A nanobody against an alphaproteobacterial glutathione transferase

An isoleucine projecting from a helix, with basic residues and loops around it, marked the site studied on this glutathione transferase from Alphaproteobacteria. All structures, and every mutation's effect on binding, were computed rather than measured.

Target sequence: MPELEIIGGAASNFVWVCRIACAEKGVPYKLTSVMPHTPEVDAVHPFGKIPAMRHGDVTLGESRAICAYIDRTFDGPPLVPADPVKAVQVEQWVSIINTHIDPTWIRQYVGAGYIFPGTPDKSPNRIAIEAALPKMQQQFPVMDKAVKSGYLVGNSFTLADMDFMPILYYMTKFPESGELLAAHPNLKAYFERHVARKSVQESIPQSAPGTAGQRTEPVNVARAVNA

Starting nanobody: QVQLQESGGGLVQAGGSLRLSCAASGNISNIYIAGWYRQAPGKERELVAGITDDGDTVYADSVKGRFTISRDNAKNTVYLQMNSLKPEDTAVYYCAVTLELDDYYGSYRLYWGQGTQVTVSS

Folding the sequences together gives this model.
């Protein structure tokens, strides 16, 4: 039986989504830590982005597709509810997170702001950070309301929550996003509830970035920024 | 190998208008995030306006409603339209752009223009 291979840097939030999904499903996997736009990734993802996946002769890119493959191929708890309405609500939230939340909260704020600031001394890129804040201030209340029940969909931890938790983890690590999270009690409670899950705890990246003052280690997260 | 060409500064009377331009050239693919900073004599450099690749904007409180940032992605150019200028807008204005580097996977670099003087007389 071939081993499931997840390809991409551990600190990428979308690589992390795939790892949470494997843990929730009870699926063993190998993590191959490589950068986007390398030969290993280009062989699988048409735009050279991470995560990518290999399982025997099957190759896939895109975290949502990889998680669908995991859910359909392996036995274990479903990642998406069988109820058709709840299933499409999971799809809706994954789409919202990937197209509206990730570009601002992760790629711009965390990525261009703190991890890849492009400054000679690695100090934060204040224009990237400041330009992200108005949109984050509009989006945090929306997500706060969405998680009021403790879950994005229904009353169980679904792929929608697995998609959101890595992003929220990174929101705890930086000053402006930390203040936003503290000001939104449903999001704070939601994060605290789910970060305690074994699947999340055991998959926390070993080299996750800290605040802007933590420049003493190479930032491998920066090379593995999600696609 | 990447150059920023600023233009449009000068002397103007209070109530007047200026339009600053910042064109990025060289081996680049796209401007990711851009903006304008200014530094008045004896003061710290402050962010004036910023714009993202999808067009979201941010403004300093002191310029809201008077200044408008825009971009032309085809020309890799960023503009700052400055209306209703006041003497306290007098400063050197610096273009700042975050570019994705052609020779680095997932790498960003912040570039600064050399600055253009804006002087608003009372």
């Amino acid at each position: 039986m071939p081993e499931l291979e997840i390809i991409g840097g551990a600190a990428s939030n979308f690589v992390w989504v795939c790892r949470i999904a494997c843990a929730e499903k009870g699926v063993p996997y190998k993590l191959t830590s490589v950068m986007p736009h390398t030969p290993e990734v280009d062989a699988v993802h048409p735009f050279g982005k991470i995560p990518a996946m290999r399982h025997g002769d099957v190759t896939l890119g895109e975290s949502r597709a990889i998680c669908a493959y995991i859910d359909r191929t392996f036995d274990g708890p479903p990642l998406v509810p069988a109820d058709p309405v709840k299933a499409v609500q999971v799809e809706q939230w994954v789409s919202i997170i990937n197209t509206h939340i990730d570009p601002t909260w992760i790629r711009q704020y965390v990525g261009a702001g703190y991890i890849f600031p492009g400054t000679p001394d690695k100090s934060p890129n204040r224009i990237a950070i400041e330009a992200a804040l108005p949109k984050m201030q509009q989006q945090f209340p929306v997500m706060d309301k969405a998680v009021k029940s403790g879950y994005l969909v229904g009353n169980s931890f679904t792929l929608a929550d697995m998609d959101f938790m890595p992003i929220l983890y990174y929101m705890t690590k930086f000053p402006e996003s930390g203040e936003l999270l503290a000001a939104h009690p449903n999001l704070k409670a939601y994060f605290e509830r789910h970060v305690a899950r074994k699947s999340v705890q055991e998959s926390i990246p070993q080299s996750a970035p800290g605040t802007a003052g933590q420049r003493t280690e190479p930032v491998n997260v920066a090379r593995a920024v999600n696609a | 190998q990447v150059q920023l060409q600023e233009s449009g500064g000068g002397l103007v009377q209070a109530g007047g208008s200026l339009r600053l331009s910042c064109a990025a050239s060289g081996n680049i693919s796209n401007i990711y995030i851009a903006g304008w900073y200014r530094q008045a004599p004896g003061k710290e450099r402050e962010l004036v306006a910023g714009i993202t690749d999808d067009g979201d904007t941010v403004y300093a409180d002191s310029v809201k409603g008077r200044f408008t940032i825009s971009r032309d992605n085809a020309k890799n150019t960023v503009y700052l339209q400055m209306n209703s200028l006041k003497p306290e807008d007098t400063a050197v204005y610096y273009c700042a752009v975050t570019l994705e580097l052609d020779d680095y996977y997932g790498s960003y670099r912040l570039y600064w223009g050399q600055g253009t003087q804006v002087t608003v007389s009372s």

Numbering ran sequentially along each chain, not by an antibody scheme. Initially, target Ile127 lay against binder Ile33, Tyr37 and Leu47, while target Lys135 formed salt bridges with binder Asp54 and Asp56. Each nanobody variant was made from the running best and compared with it, and only improvements were carried forward.

(1) Tyrosine 32 to phenylalanine altered a CDR1 residue that touched target Gln108 and Ala112 and hydrogen-bonded to the Gln108 backbone. The variant scored below the starting design. It could not be placed reliably on the target, suggesting that the hydroxyl mattered, though not necessarily through that bond alone.

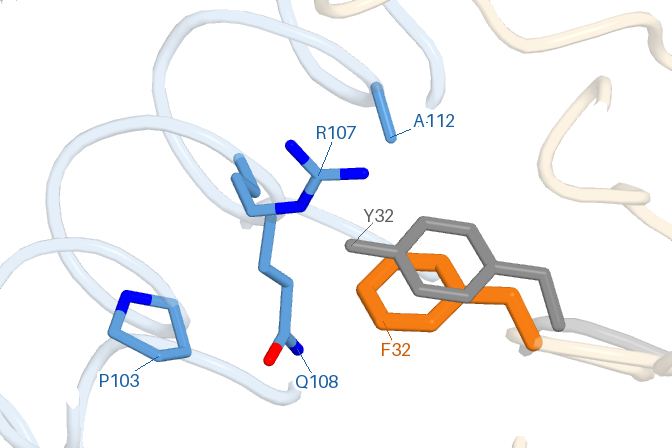
Tyrosine 32 to phenylalanine is shown with the old side chain in gray, the new in orange, and target Gln108 and Ala112 in blue. The close-ups each come from a single predicted structure, whose polar contacts are dashed; a bond that most other predictions lack is treated as absent in the text.

(2) Tyrosine 105 to tryptophan enlarged a CDR3 ring resting on target His37. Predicted affinity was essentially unchanged. The tryptophan instead met target Ser12 and Phe116, and binder Tyr108 reached target Gly111, perhaps an even exchange of contacts.

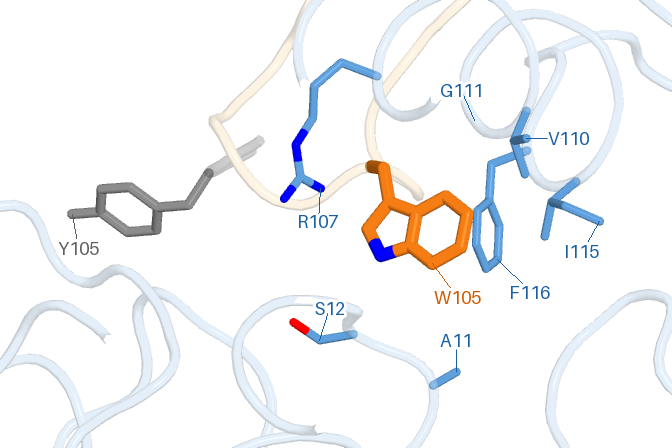
Tyrosine 105 to tryptophan appears with target Ser12 and Phe116, the old binder superimposed on the new pose.

(3) Isoleucine 33 to phenylalanine changed the CDR1 residue lying against target Gln108, Ile127 and Ala128. Predicted affinity was lower. No dependable binding mode emerged, and the ring may have been too large for this space.

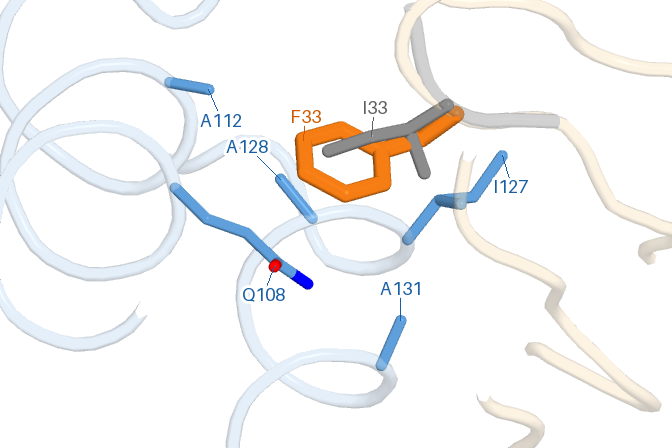
Isoleucine 33 to phenylalanine is drawn with target Gln108, Ile127 and Ala128.

(4) This variant combined isoleucine 33 to valine, valine 58 to histidine, alanine 96 to valine and tyrosine 108 to alanine. Ile33 had touched target Gln108, Ile127 and Ala128, and Val58 target Glu130 and Ala131. Ala96 had only grazed target Ile127, as Tyr108 had target Ala112, Phe116 and Gly118. The combination scored below the running best. Its placement was uncertain, and no single mutation could be blamed.

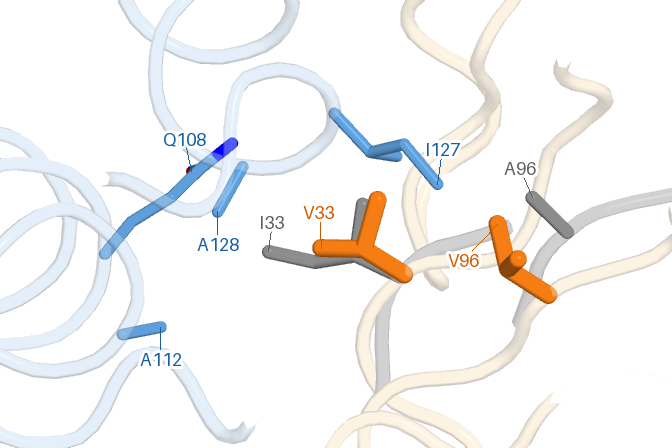
Isoleucine 33 to valine and alanine 96 to valine are shown with target Gln108 and Ile127.

(5) Glycine 106 to tyrosine added a side chain where CDR3 had just brushed target Phe116. Predicted affinity was much higher, and the variant became the running best. Tyr106 lay against target Arg107 and Phe116, and the nanobody shifted, separating its Leu47 from target Ile127 and its Val58 from target Glu130. Aromatic rings pair well with both arginine and phenylalanine, which plausibly outweighed those losses.

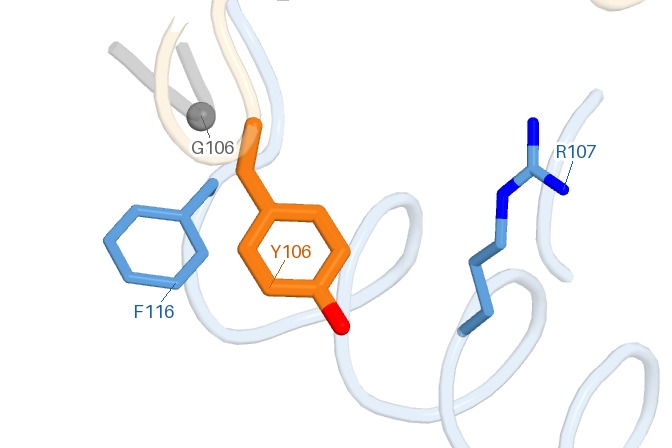
Glycine 106 to tyrosine appears with target Arg107 and Phe116.

(6) Aspartate 53 to asparagine neutralized a CDR2 residue with no consistent target contact. The variant scored about level with the running best. Asparagine found no partner either, so the charge probably mattered little.

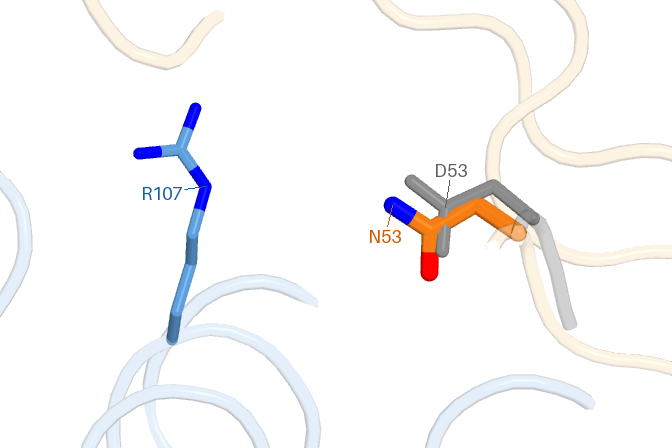
Aspartate 53 to asparagine is drawn with target Arg107.

(7) Isoleucine 33 to phenylalanine was combined with glycine 50 to leucine, aspartate 53 to glutamine and tyrosine 108 to glutamine. Ile33 had met target Gln108, Ile127 and Ala128, Gly50 had skimmed target Ile127, Asp53 had lacked a regular partner, and Tyr108 had rested on target Ala112. The variant scored far below the running best. No reliable complex was obtained; crowding around target Ile127 was a possible cause, but the mutations' effects could not be separated.

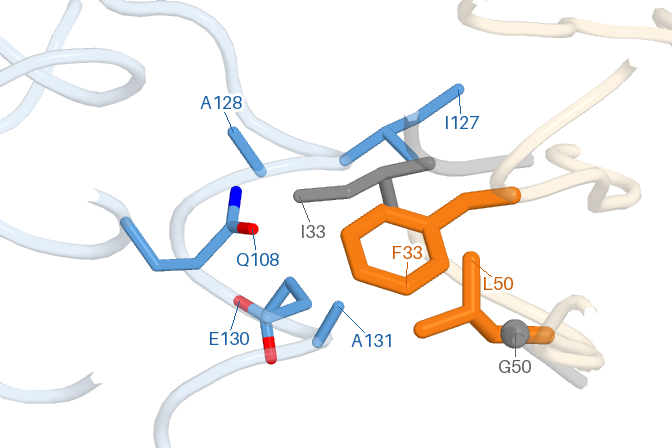
Isoleucine 33 to phenylalanine and glycine 50 to leucine are shown with target Ile127, Ala128 and Glu130.

(8) Threonine 52 to tyrosine, aspartate 56 to glutamate, valine 58 to lysine and tyrosine 105 to aspartate came together. Thr52 had touched target Ala131, Asp56 had paired with target Lys135, Val58 had covered target Ala131 and Pro134, and Tyr105 had met target Met35 and Pro36. Predicted affinity was far lower. The binding mode was unresolved. Placing charges against nonpolar patches may have contributed, although no mutation was tested alone.

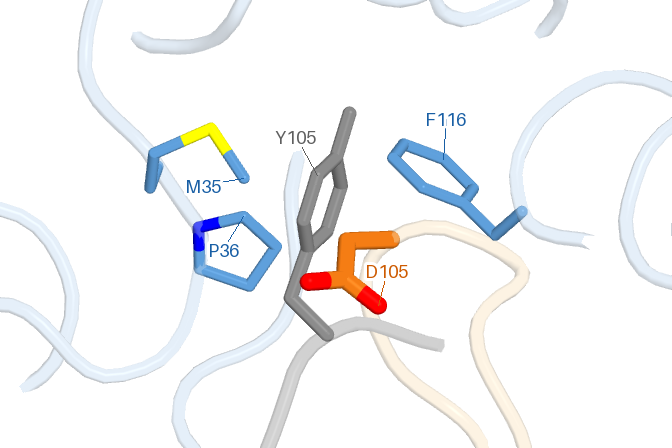
Tyrosine 105 to aspartate appears with target Met35, Pro36 and Phe116.

(9) Tyrosine 108 to phenylalanine removed the hydroxyl from a CDR3 ring lying on target Ala112. The variant scored above the running best and replaced it. Phe108 kept that contact and added target Arg107, while binder Tyr106 gained target Gly111. The less polar ring probably settled more easily against the helix.

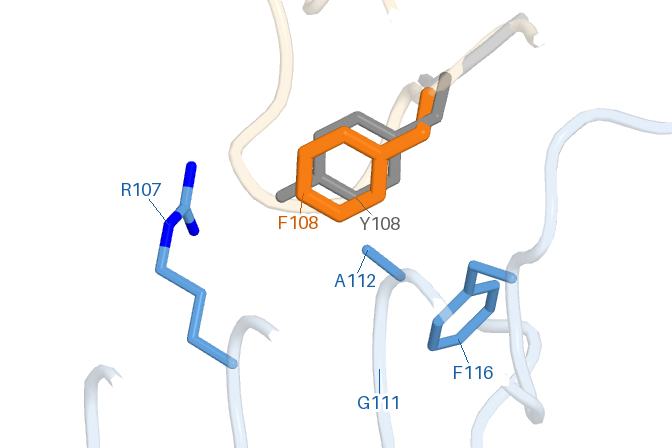
Tyrosine 108 to phenylalanine is drawn with target Arg107, Gly111 and Ala112.

(10) Alanine 96 to tryptophan enlarged a residue at the base of CDR3 that touched target Ile127. Predicted affinity was much lower. Tryptophan still met Ile127, but the nanobody moved. Despite some new contacts, binder Tyr37 lost a hydrogen bond to the Ile127 backbone, and binder Thr52 and Val58 left target Ala131 and Pro134, respectively. The bulky ring likely forced a poorer fit.

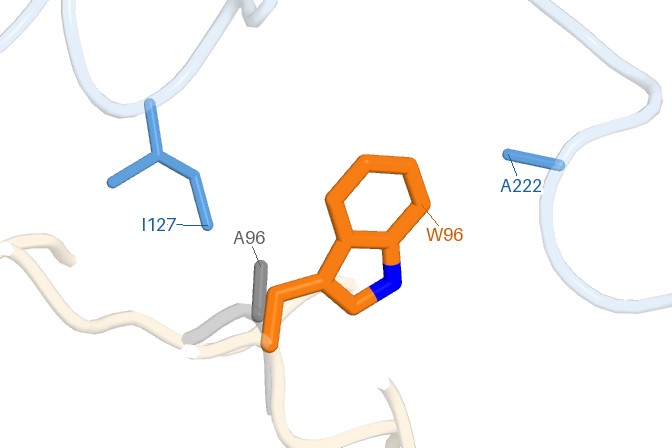
Alanine 96 to tryptophan is shown with target Ile127 and Ala222.

(11) Tyrosine 32 to phenylalanine recurred, with the tyrosine now touching target Gln108 and Ala112 without its earlier hydrogen bond. The variant scored below the running best. Phenylalanine kept both contacts and added target Arg107, while binder Thr52 lost target Ala131. The hydroxyl again seemed useful, for reasons the contacts left unclear.

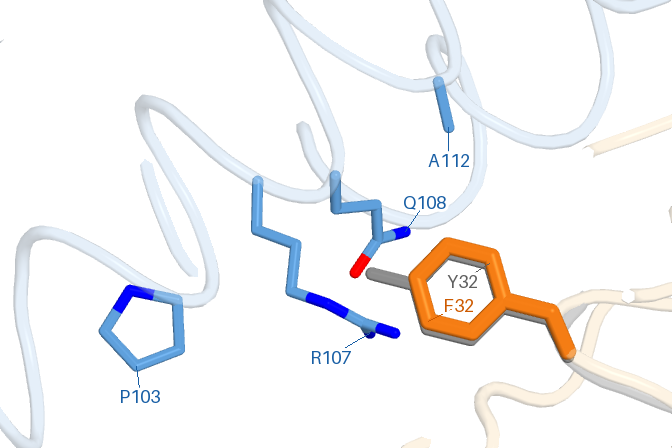
Tyrosine 32 to phenylalanine appears with target Arg107, Gln108 and Ala112.

(12) This variant joined valine 58 to phenylalanine, tyrosine 104 to glycine, serine 107 to proline and leucine 110 to phenylalanine. Val58 had touched target Ala131 and Pro134, Tyr104 had met target His37, and Ser107 had lacked a lasting contact. Leu110 had lain against target Thr119 and Asn125, with a backbone-to-backbone hydrogen bond to target Gly118. Predicted affinity was higher, and all four mutations were kept. Phe58 covered target Glu130 and Ala131, Gly104 only grazed target Met35 through His37, Pro107 met target Phe116, and Phe110 retained leucine's interactions while also packing against Gly118. The nanobody shifted, bringing its Leu47 onto target Arg126 and Ile127 and its Asp102 onto target His37. Binder Tyr37 lost its hydrogen bond to Ile127, and binder Tyr106 left target Arg107 and Gly111. Broader aromatic packing and a reshaped CDR3 may have helped, but no mutation could be credited individually.

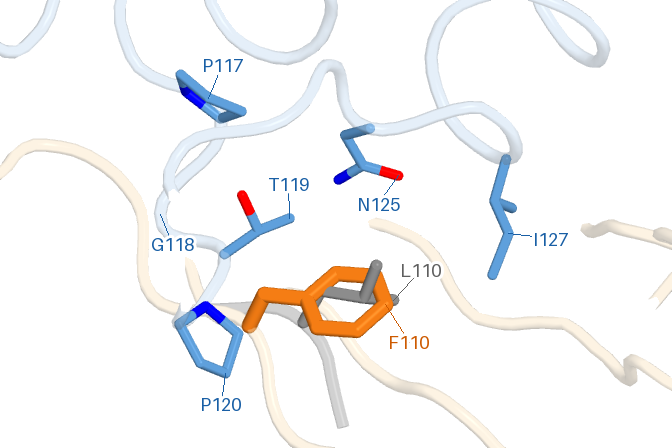
Leucine 110 to phenylalanine is drawn with target Gly118, Thr119 and Asn125.

(13) Aspartate 54 to asparagine neutralized a CDR2 residue that by now only brushed target Lys135. Predicted affinity stayed about the same. Asparagine made equally marginal contact, and with the initial salt bridge already gone, the charge was probably dispensable.

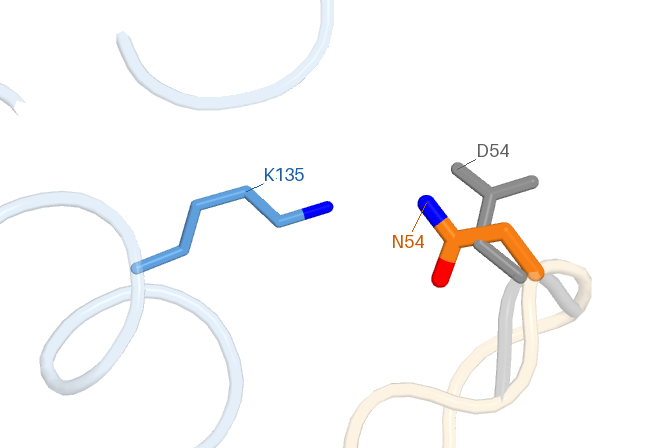
Aspartate 54 to asparagine is shown with target Lys135.

(14) Tyrosine 106 to leucine replaced a CDR3 ring that no longer contacted the target consistently. The variant scored on a par with the running best. Leucine was likewise unengaged, suggesting that this position mattered less in the shifted complex.

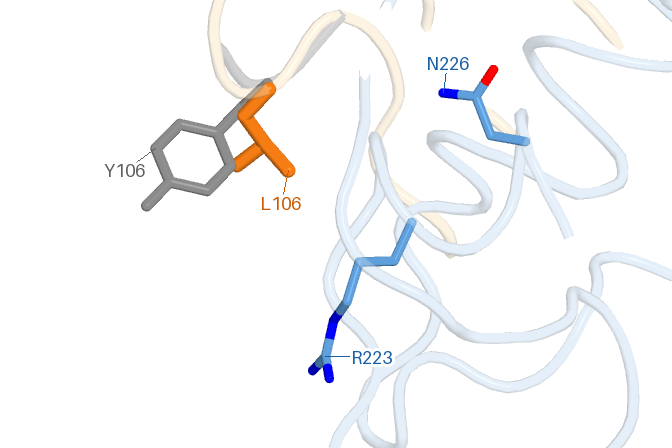
Tyrosine 106 to leucine appears with target Arg223 and Asn226.

(15) Isoleucine 33 to threonine made the residue facing target Gln108, Ile127 and Ala128 smaller and more polar. There was little change in predicted affinity. Threonine held Ile127 and Ala128 but not Gln108, and binder Phe108 lost target Gly111. Its similar branched shape may have preserved the essential packing.

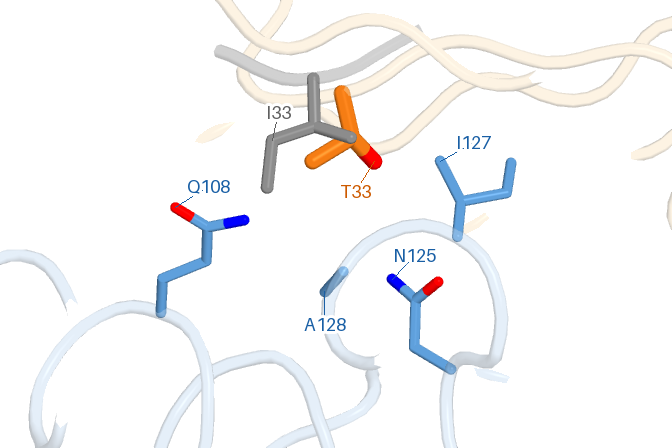
Isoleucine 33 to threonine is drawn with target Gln108, Ile127 and Ala128.

(16) Glycine 35 to isoleucine added a side chain where CDR1 lightly touched target Ile127. The variant scored far below the running best. It could not be positioned with confidence, possibly because the new side chain occupied the room that Ile127 needed.

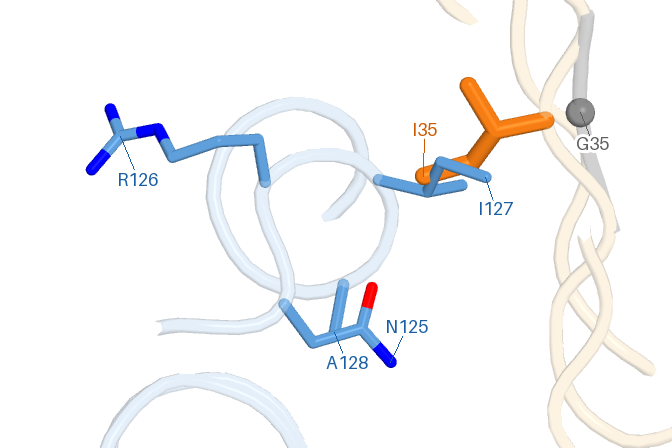
Glycine 35 to isoleucine is superimposed on the earlier pose, with target Asn125, Arg126 and Ile127.

Variant 12 was the best design overall, with a predicted affinity far higher than that of the starting nanobody. It carried Tyr106 from variant 5, Phe108 from variant 9, and its own Phe58, Gly104, Pro107 and Phe110.

Final nanobody: QVQLQESGGGLVQAGGSLRLSCAASGNISNIYIAGWYRQAPGKERELVAGITDDGDTFYADSVKGRFTISRDNAKNTVYLQMNSLKPEDTAVYYCAVTLELDDGYYPFRFYWGQGTQVTVSS

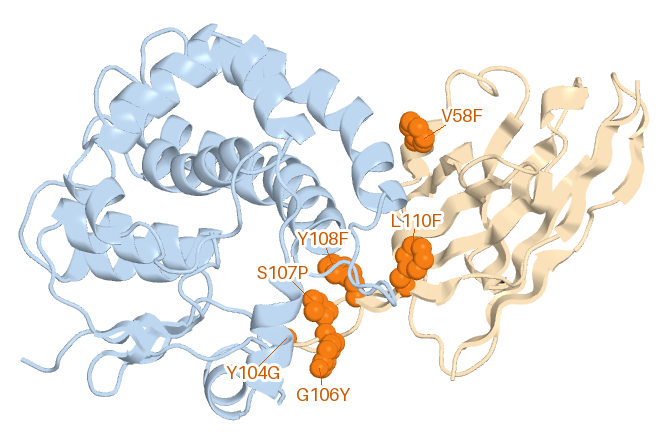
The final complex is shown with the target in pale blue, the binder in pale orange and side chains differing from the start as orange spheres.

The predictions favored a binder that enclosed target Ile127 without crowding it. Binder Tyr37, Leu47 and a compact residue at 33, isoleucine or threonine, lined this recess, while small Gly35 and Ala96 apparently kept it open. Along the target helix from Arg107 to Ala112, tyrosine was preferred at binder position 32 and phenylalanine at 108. Tyrosine at binder position 106 helped greatly when it reached target Arg107 and Phe116, but later proved replaceable by leucine.

Around this core, the favored model paired binder Asp56 and Glu100 with target Lys135 and Arg107, and hydrogen-bonded binder Thr98 and the Phe110 backbone to target Asn125 and Gly118, respectively. Binder Phe58, Pro107 and Phe110 supplied nonpolar packing, although they were supported only as a group with Gly104. The predictions disfavored removing the hydroxyl of binder Tyr32 and adding bulk beside target Ile127, at binder position 33 and especially at 35 or 96.